Shaping a minibinder for DinB, side chain by side chain

The target is damage-inducible protein DinB from Thermaceae: MNDSILEALLDSYARNNAILLNLLQALPEGGLDAQVLEGSPSIAQQYAHMQQTRLFWLGQVAPEFATGMNQLFRQAGEEWVAERETACIEQALNQSAHAVCEAVRDRLHTGQAMQGPHASYDHPILLLQHLLWHEGYHVGQIKLALKATGYSMPEEVEEKAIWSQWRTEVW

The starting design is a minibinder of 63 residues: STVELTPSERRRVKLMAAEATEEQVGLIVIFVSFEFGDPLSMSDDTKESVRELALQTIRERDA

The site on DinB is rich in rings. The binder's first helix lays L15 and M16 against target F56, with L15 also reaching target H118. Its second helix sets L27 and I30 on the target's strand residues F73 and W80, while F31 and F34 meet the target helix around H49. A binder loop follows.

All structures and outcomes here are computed rather than measured, so read every effect on binding as a prediction. Each design is made from the template, the best design up to that point, and compared with it.

1. What does L to H at position 27, in the second helix, do? The design is predicted to bind more weakly. Leucine rests against target F73 and W80, whereas the histidine cannot be placed with any certainty. A polar ring is probably a poor substitute for a greasy side chain on this aromatic patch. The starting design remains the template.

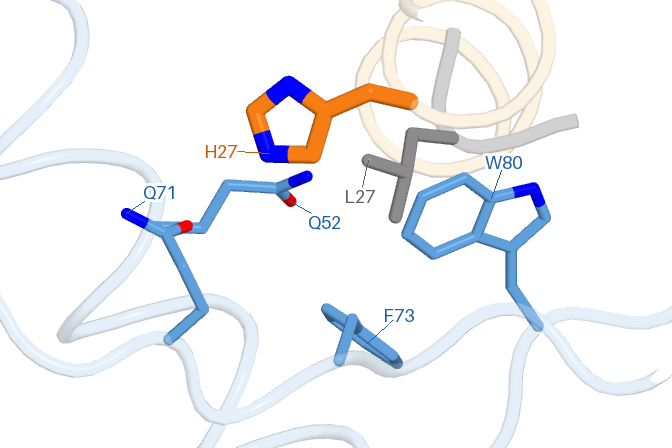
L to H at position 27, with the old side chain in gray, the new one in orange, and target Q52, Q71, F73 and W80 in blue. Only one of the repeated predictions is pictured each time, with dashes for its possible hydrogen bonds; some don't hold up in repeat predictions, and the text doesn't count them.

2. How about E to D at position 23 with D to T at position 38? Predicted binding is essentially unchanged, and neither change is kept. Position 23, in the second helix, retains its backbone hydrogen bond to target W80 with the shorter acid. At loop position 38, neither residue makes lasting contact with DinB here.

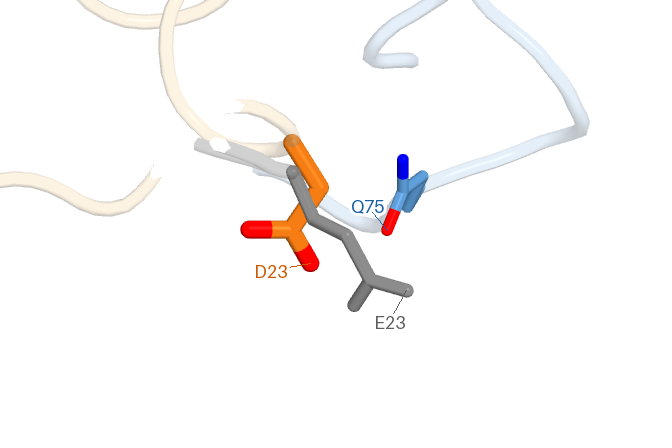
E to D at position 23, shown with target Q75.

3. What follows from L to V at position 15, in the first helix, and F to Y at position 34, in the second? The design ranks about level with the template, which stays. Valine keeps target H118 but loses F56. Tyrosine holds target P41 and H49 while giving up Q45, Q46 and H138. New contacts may compensate: binder R12 meets target F56, and binder L27 forms a backbone hydrogen bond with target Q52.

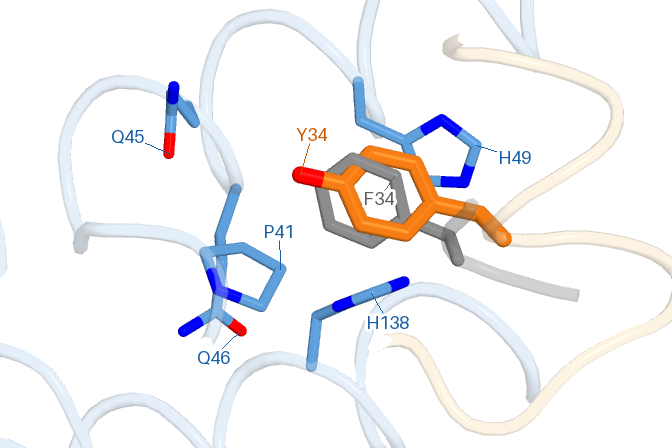
F to Y at position 34, among target P41, Q45, Q46, H49 and H138.

4. Does F to L at position 31, with S to T at position 41, make a difference? Predicted binding stays about the same, so the template does too. Phenylalanine spans target H49, Q52, T53 and F56, while leucine leans on F73 instead. In the loop, threonine picks up target S40. The ring at 31 appears replaceable by another hydrophobic group, at least in this pairing.

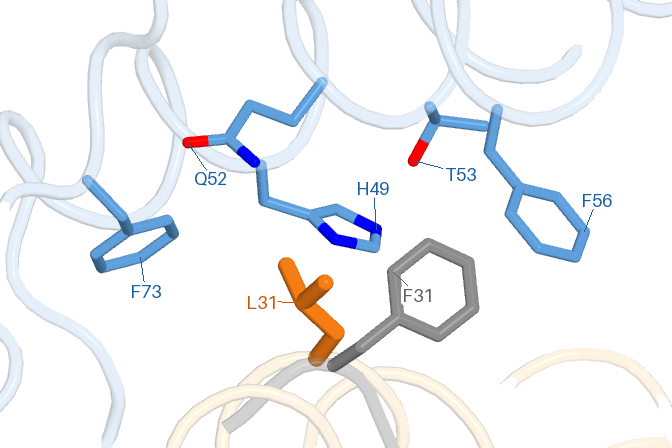
F to L at position 31, with target H49, Q52, T53, F56 and F73.

5. What happens with R to M at position 12, in the first helix? This design is predicted to bind far more tightly and becomes the template. Arginine only grazes target W57, but methionine settles against both F56 and W57. A flexible, uncharged chain plausibly covers those rings without the cost of burying a charge. Binder L27 also gains a backbone hydrogen bond to target Q52, while binder L15 leaves target F56.

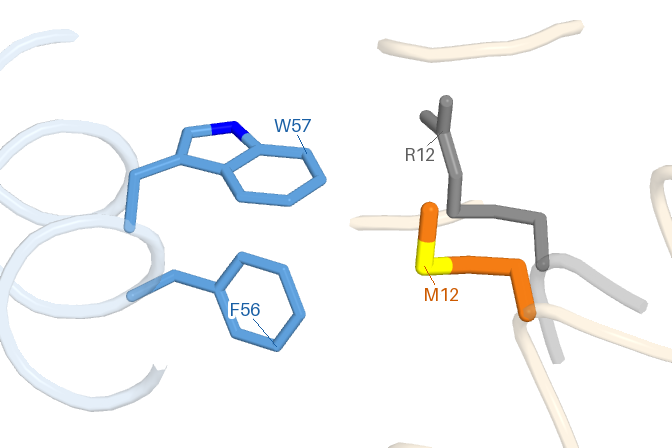
R to M at position 12, beside target F56 and W57.

6. How do L to Y at position 15 and D to A at position 38 fare? The design ranks far lower and is dropped. Tyrosine touches target H118, as leucine does. In this template, binder D38 hydrogen-bonds to target Y137 and Q141, whereas alanine manages only a backbone bond to Y137. Either lost polar contacts or extra bulk at 15 could be responsible.

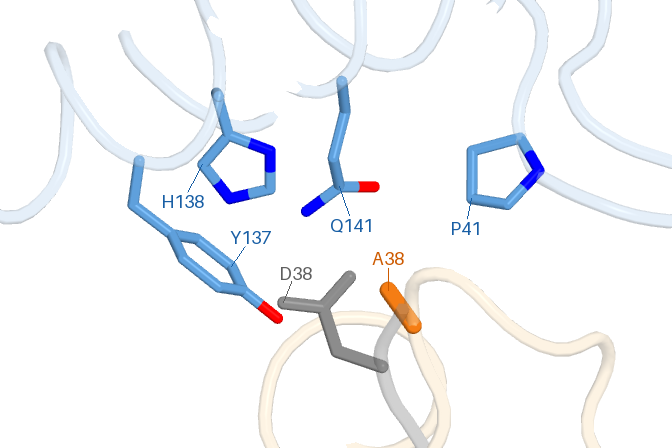
D to A at position 38, with target P41, Y137, H138 and Q141.

7. What about G to W at position 26, in the second helix, and P to N at loop position 39? Predicted binding is greatly reduced. Tryptophan reaches target F73, R74, Q75 and W80, but binder L27 loses target F73, binder E23 its bond to target W80, and binder M12 its contact with target F56. Asparagine also gives up proline's light contacts. The large ring may displace the binder, or the loop may miss proline's stiffness.

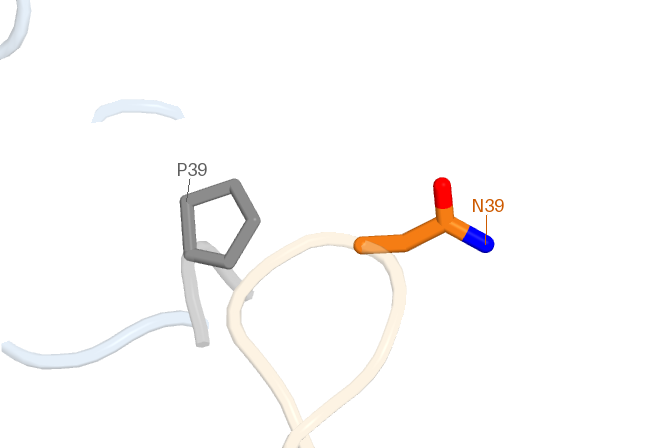
P to N at position 39, with the old binder laid onto the new pose and no target residue near enough to draw.

8. Where do L to P at position 15 and I to M at position 30 lead? They give a much poorer predicted binder. Proline still meets target H118, and methionine adds target W80 to isoleucine's contact with F73. Binder E35 gains hydrogen bonds to target H49 and H134, but binder F31 and F34 lose target F56 and H138, respectively. Proline is a natural suspect because it interrupts a helix's backbone hydrogen bonds, though its effect is not isolated.

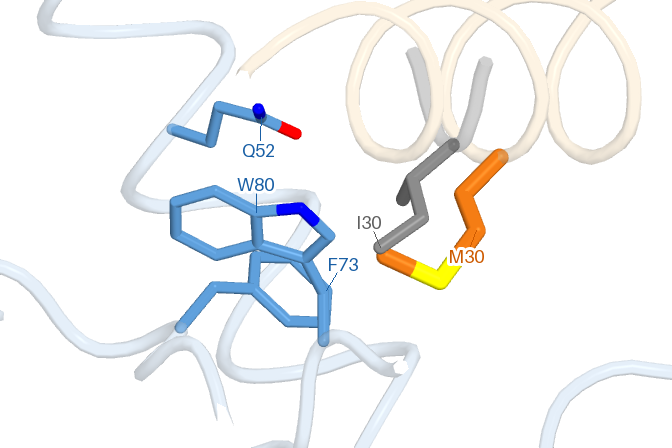
I to M at position 30, near target Q52, F73 and W80.

9. What is the effect of M to R at position 16 with F to D at position 31? The design is inferior by the score. Arginine stays against target F56, although binder M12 loses that contact. Aspartate trades phenylalanine's broad coverage for hydrogen bonds to target H49 and Q52. Those bonds may not repay the cost of pulling a charged group out of water.

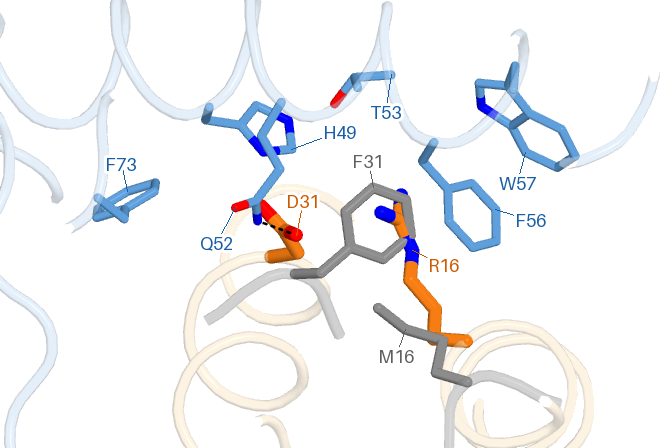
F to D at position 31 and M to R at position 16, with target H49, Q52, T53, F56, W57 and F73.

10. How does the template respond to F to I at position 34 and D to G at position 38? Predicted binding is improved, and both changes carry forward. Isoleucine keeps target P41, Q45 and H49 but not H138, and glycine gives up the hydrogen bonds to target Y137 and Q141. The gains lie elsewhere: binder L15 reaches target F56 and W57, and binder E35 hydrogen-bonds to target H49. Smaller residues may let the helices settle differently.

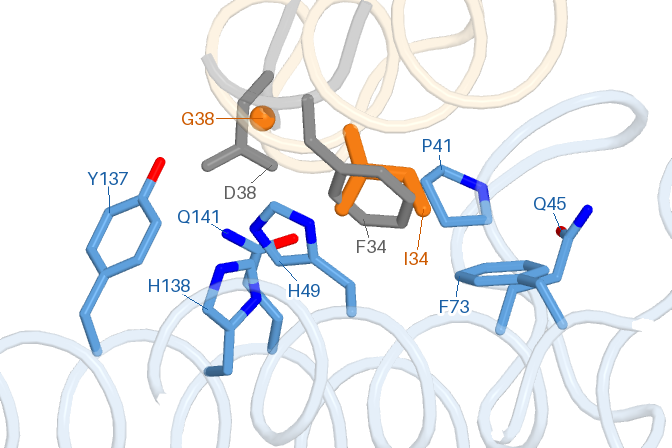
F to I at position 34 and D to G at position 38, with target residues including P41, Q45, H49, Y137 and Q141.

11. Does reversing a charge, E to R at position 23, matter? The design ranks about the same and is not adopted. Glutamate only skims target Q75 and W80 in this template, and arginine makes a backbone hydrogen bond to W80. Both acids make that bond in other designs, which suggests that charge counts for little here.

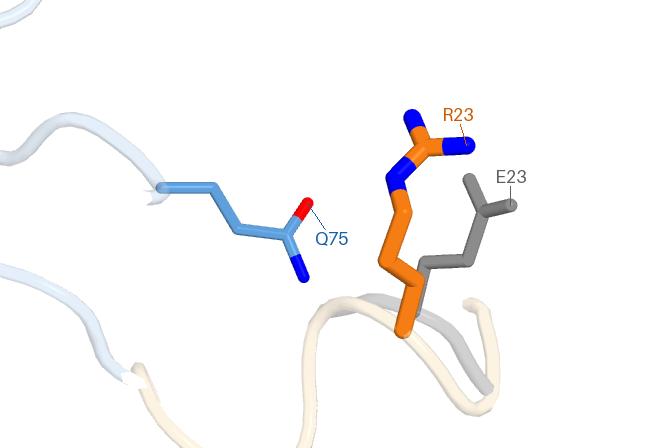
E to R at position 23, shown with target Q75.

12. What comes of E to L at position 19, in the first helix, and L to I at position 27? The pair is predicted to bind more weakly. Position 19 swaps a glancing contact with target H118 for one with Q60. Isoleucine keeps target F73 and W80 and adds Q52. These contacts do not explain the decline.

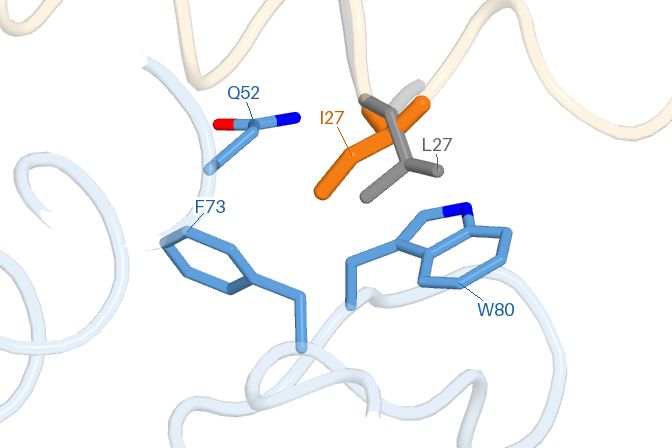
L to I at position 27, beside target Q52, F73 and W80.

13. And M to Y at position 16 with I to F at position 34? This design ranks lower. The new residues keep the same target partners, F56 for position 16 and P41, Q45 and H49 for position 34. Elsewhere, despite some new contacts, binder I30, F31 and E35 lose their links to target W80, T53 and H49, respectively. The larger rings may nudge the second helix out of place.

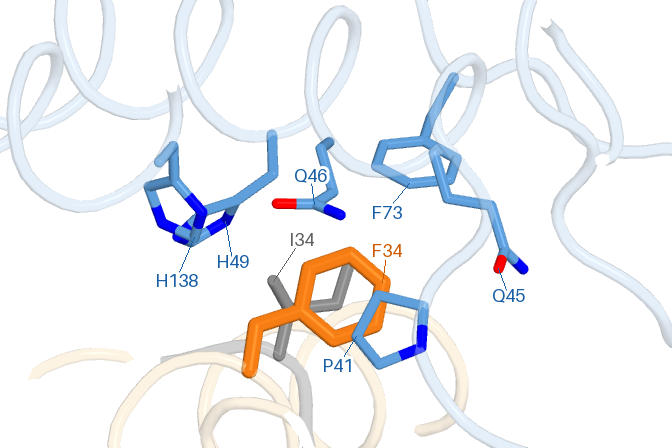
I to F at position 34, among target P41, Q45, Q46, H49, F73 and H138.

14. What do I to L at position 30 and G to D at position 38 bring? Predicted binding is reduced. Leucine covers target F73 and W80 just as isoleucine does, and aspartate lies against target P41, Y137 and Q141, with a hydrogen bond to Y137. The contacts offer no clear cause, and they show that an added hydrogen bond guarantees nothing.

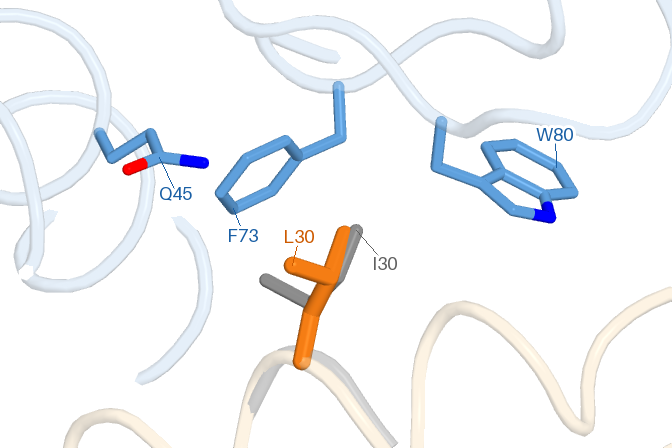
I to L at position 30, near target Q45, F73 and W80.

15. How do G to F at position 26 and L to F at position 27 work out? The result is a far poorer predicted binder. The ring at 26 meets target Q75 and W80, while the ring at 27 keeps W80 but exchanges F73 for Q52. As in design 7, bulk at 26 coincides with position 27 losing target F73, which hints at crowding along the strands.

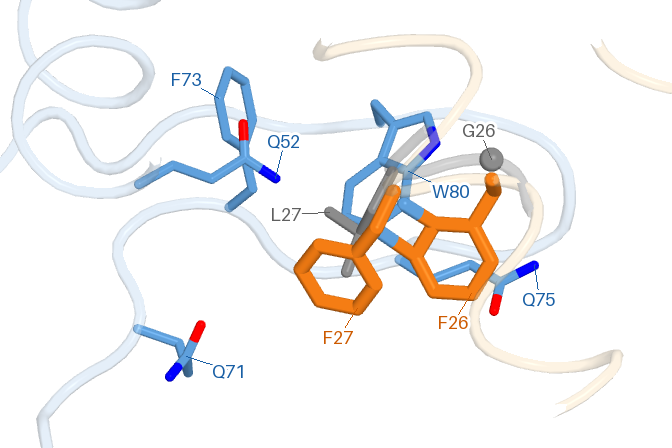
G to F at position 26 and L to F at position 27, with target Q52, Q71, F73, Q75 and W80.

16. What about E to I at position 19 and L to E at loop position 40? The design is predicted to bind more weakly. Isoleucine merely brushes target F56 and Q60. Glutamate lies against target L37, which leucine only grazes. A charge beside that greasy residue may be unfavorable, though replacing binder E19, as in design 12, could also be the cost.

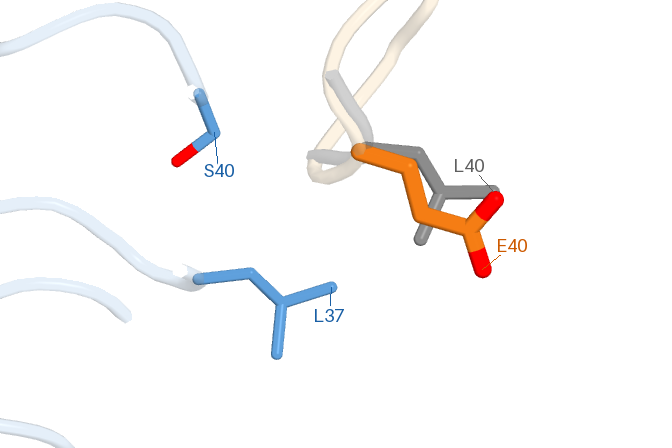
L to E at position 40, beside target L37 and S40.

17. What does F to R at position 31 do by itself? It ranks lower, leaving design 10 as the template. Arginine keeps target Q52 and reaches F56, but abandons H49 and T53. With leucine tolerated and both charged replacements appearing in poorer designs, this position seems to prefer a hydrophobic side chain.

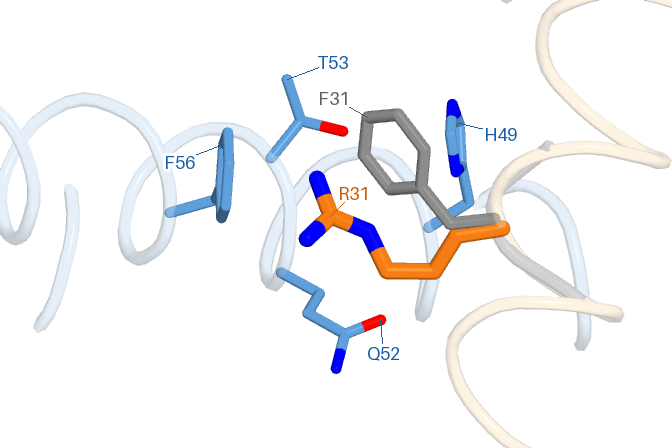
F to R at position 31, with target H49, Q52, T53 and F56.

18. What happens with I to V at position 30 and S to G at position 41? The design is predicted to bind more tightly, and both changes are kept. Valine holds target F73 but releases W80, and glycine has only a light touch on target G39, S40 and P41. The loop's contacts shift: binder P39 leaves target V36 and S40 for L144, and binder L40 settles on target L37. Glycine's flexibility may permit this, but neither change can be credited alone.

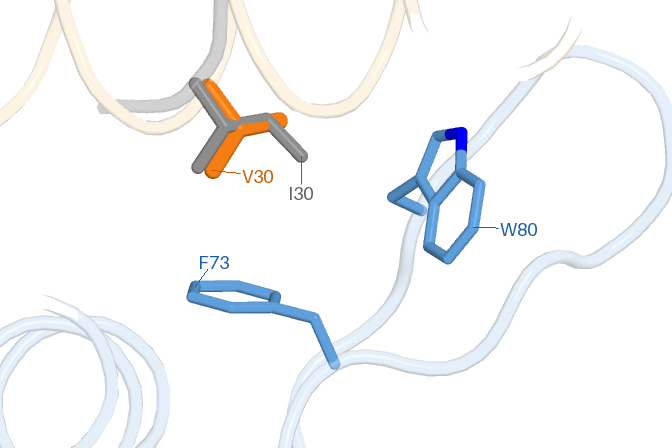
I to V at position 30, beside target F73 and W80.

Design 18 is the best overall, ranking far above the start with a confidently predicted interface: STVELTPSERRMVKLMAAEATEEQVGLIVVFVSIEFGGPLGMSDDTKESVRELALQTIRERDA

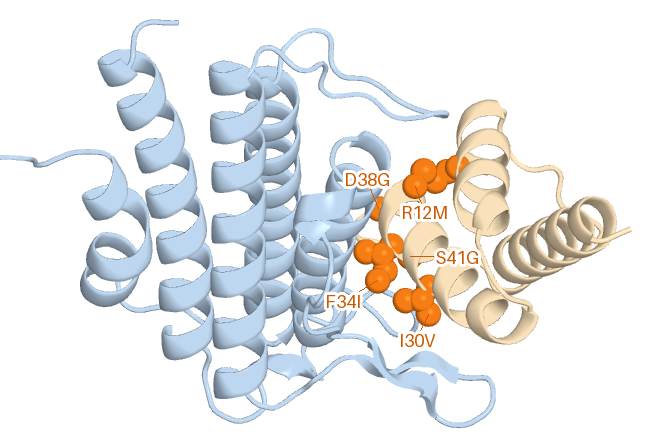
The whole final complex, with the target in pale blue, the binder in pale orange and side chains that differ from the start as orange spheres.

The predictions favor a binder that covers DinB's aromatic patches with moderately sized hydrophobic side chains. On the first helix, M12, L15 and M16 cover the patch formed by target F56 and W57, and methionine at 12 is the only gain traced to a single change. On the second, L27 and V30 serve the patch at target F73 and W80, while a hydrophobic residue at 31 and a compact I34 flank target H49. Binder E35 adds hydrogen bonds to target H49 and H134, and position 23 accepts either charge.

In the loop, the favored design has glycines at 38 and 41, with P39 against target Q141 and L144 and L40 against target L37. The predictions argue directly against histidine at binder position 27 and arginine at 31. With less certainty, because the changes come in pairs, they also discourage large rings at 26, proline or tyrosine at 15, aspartate at 31 and hydrophobic replacements for E19.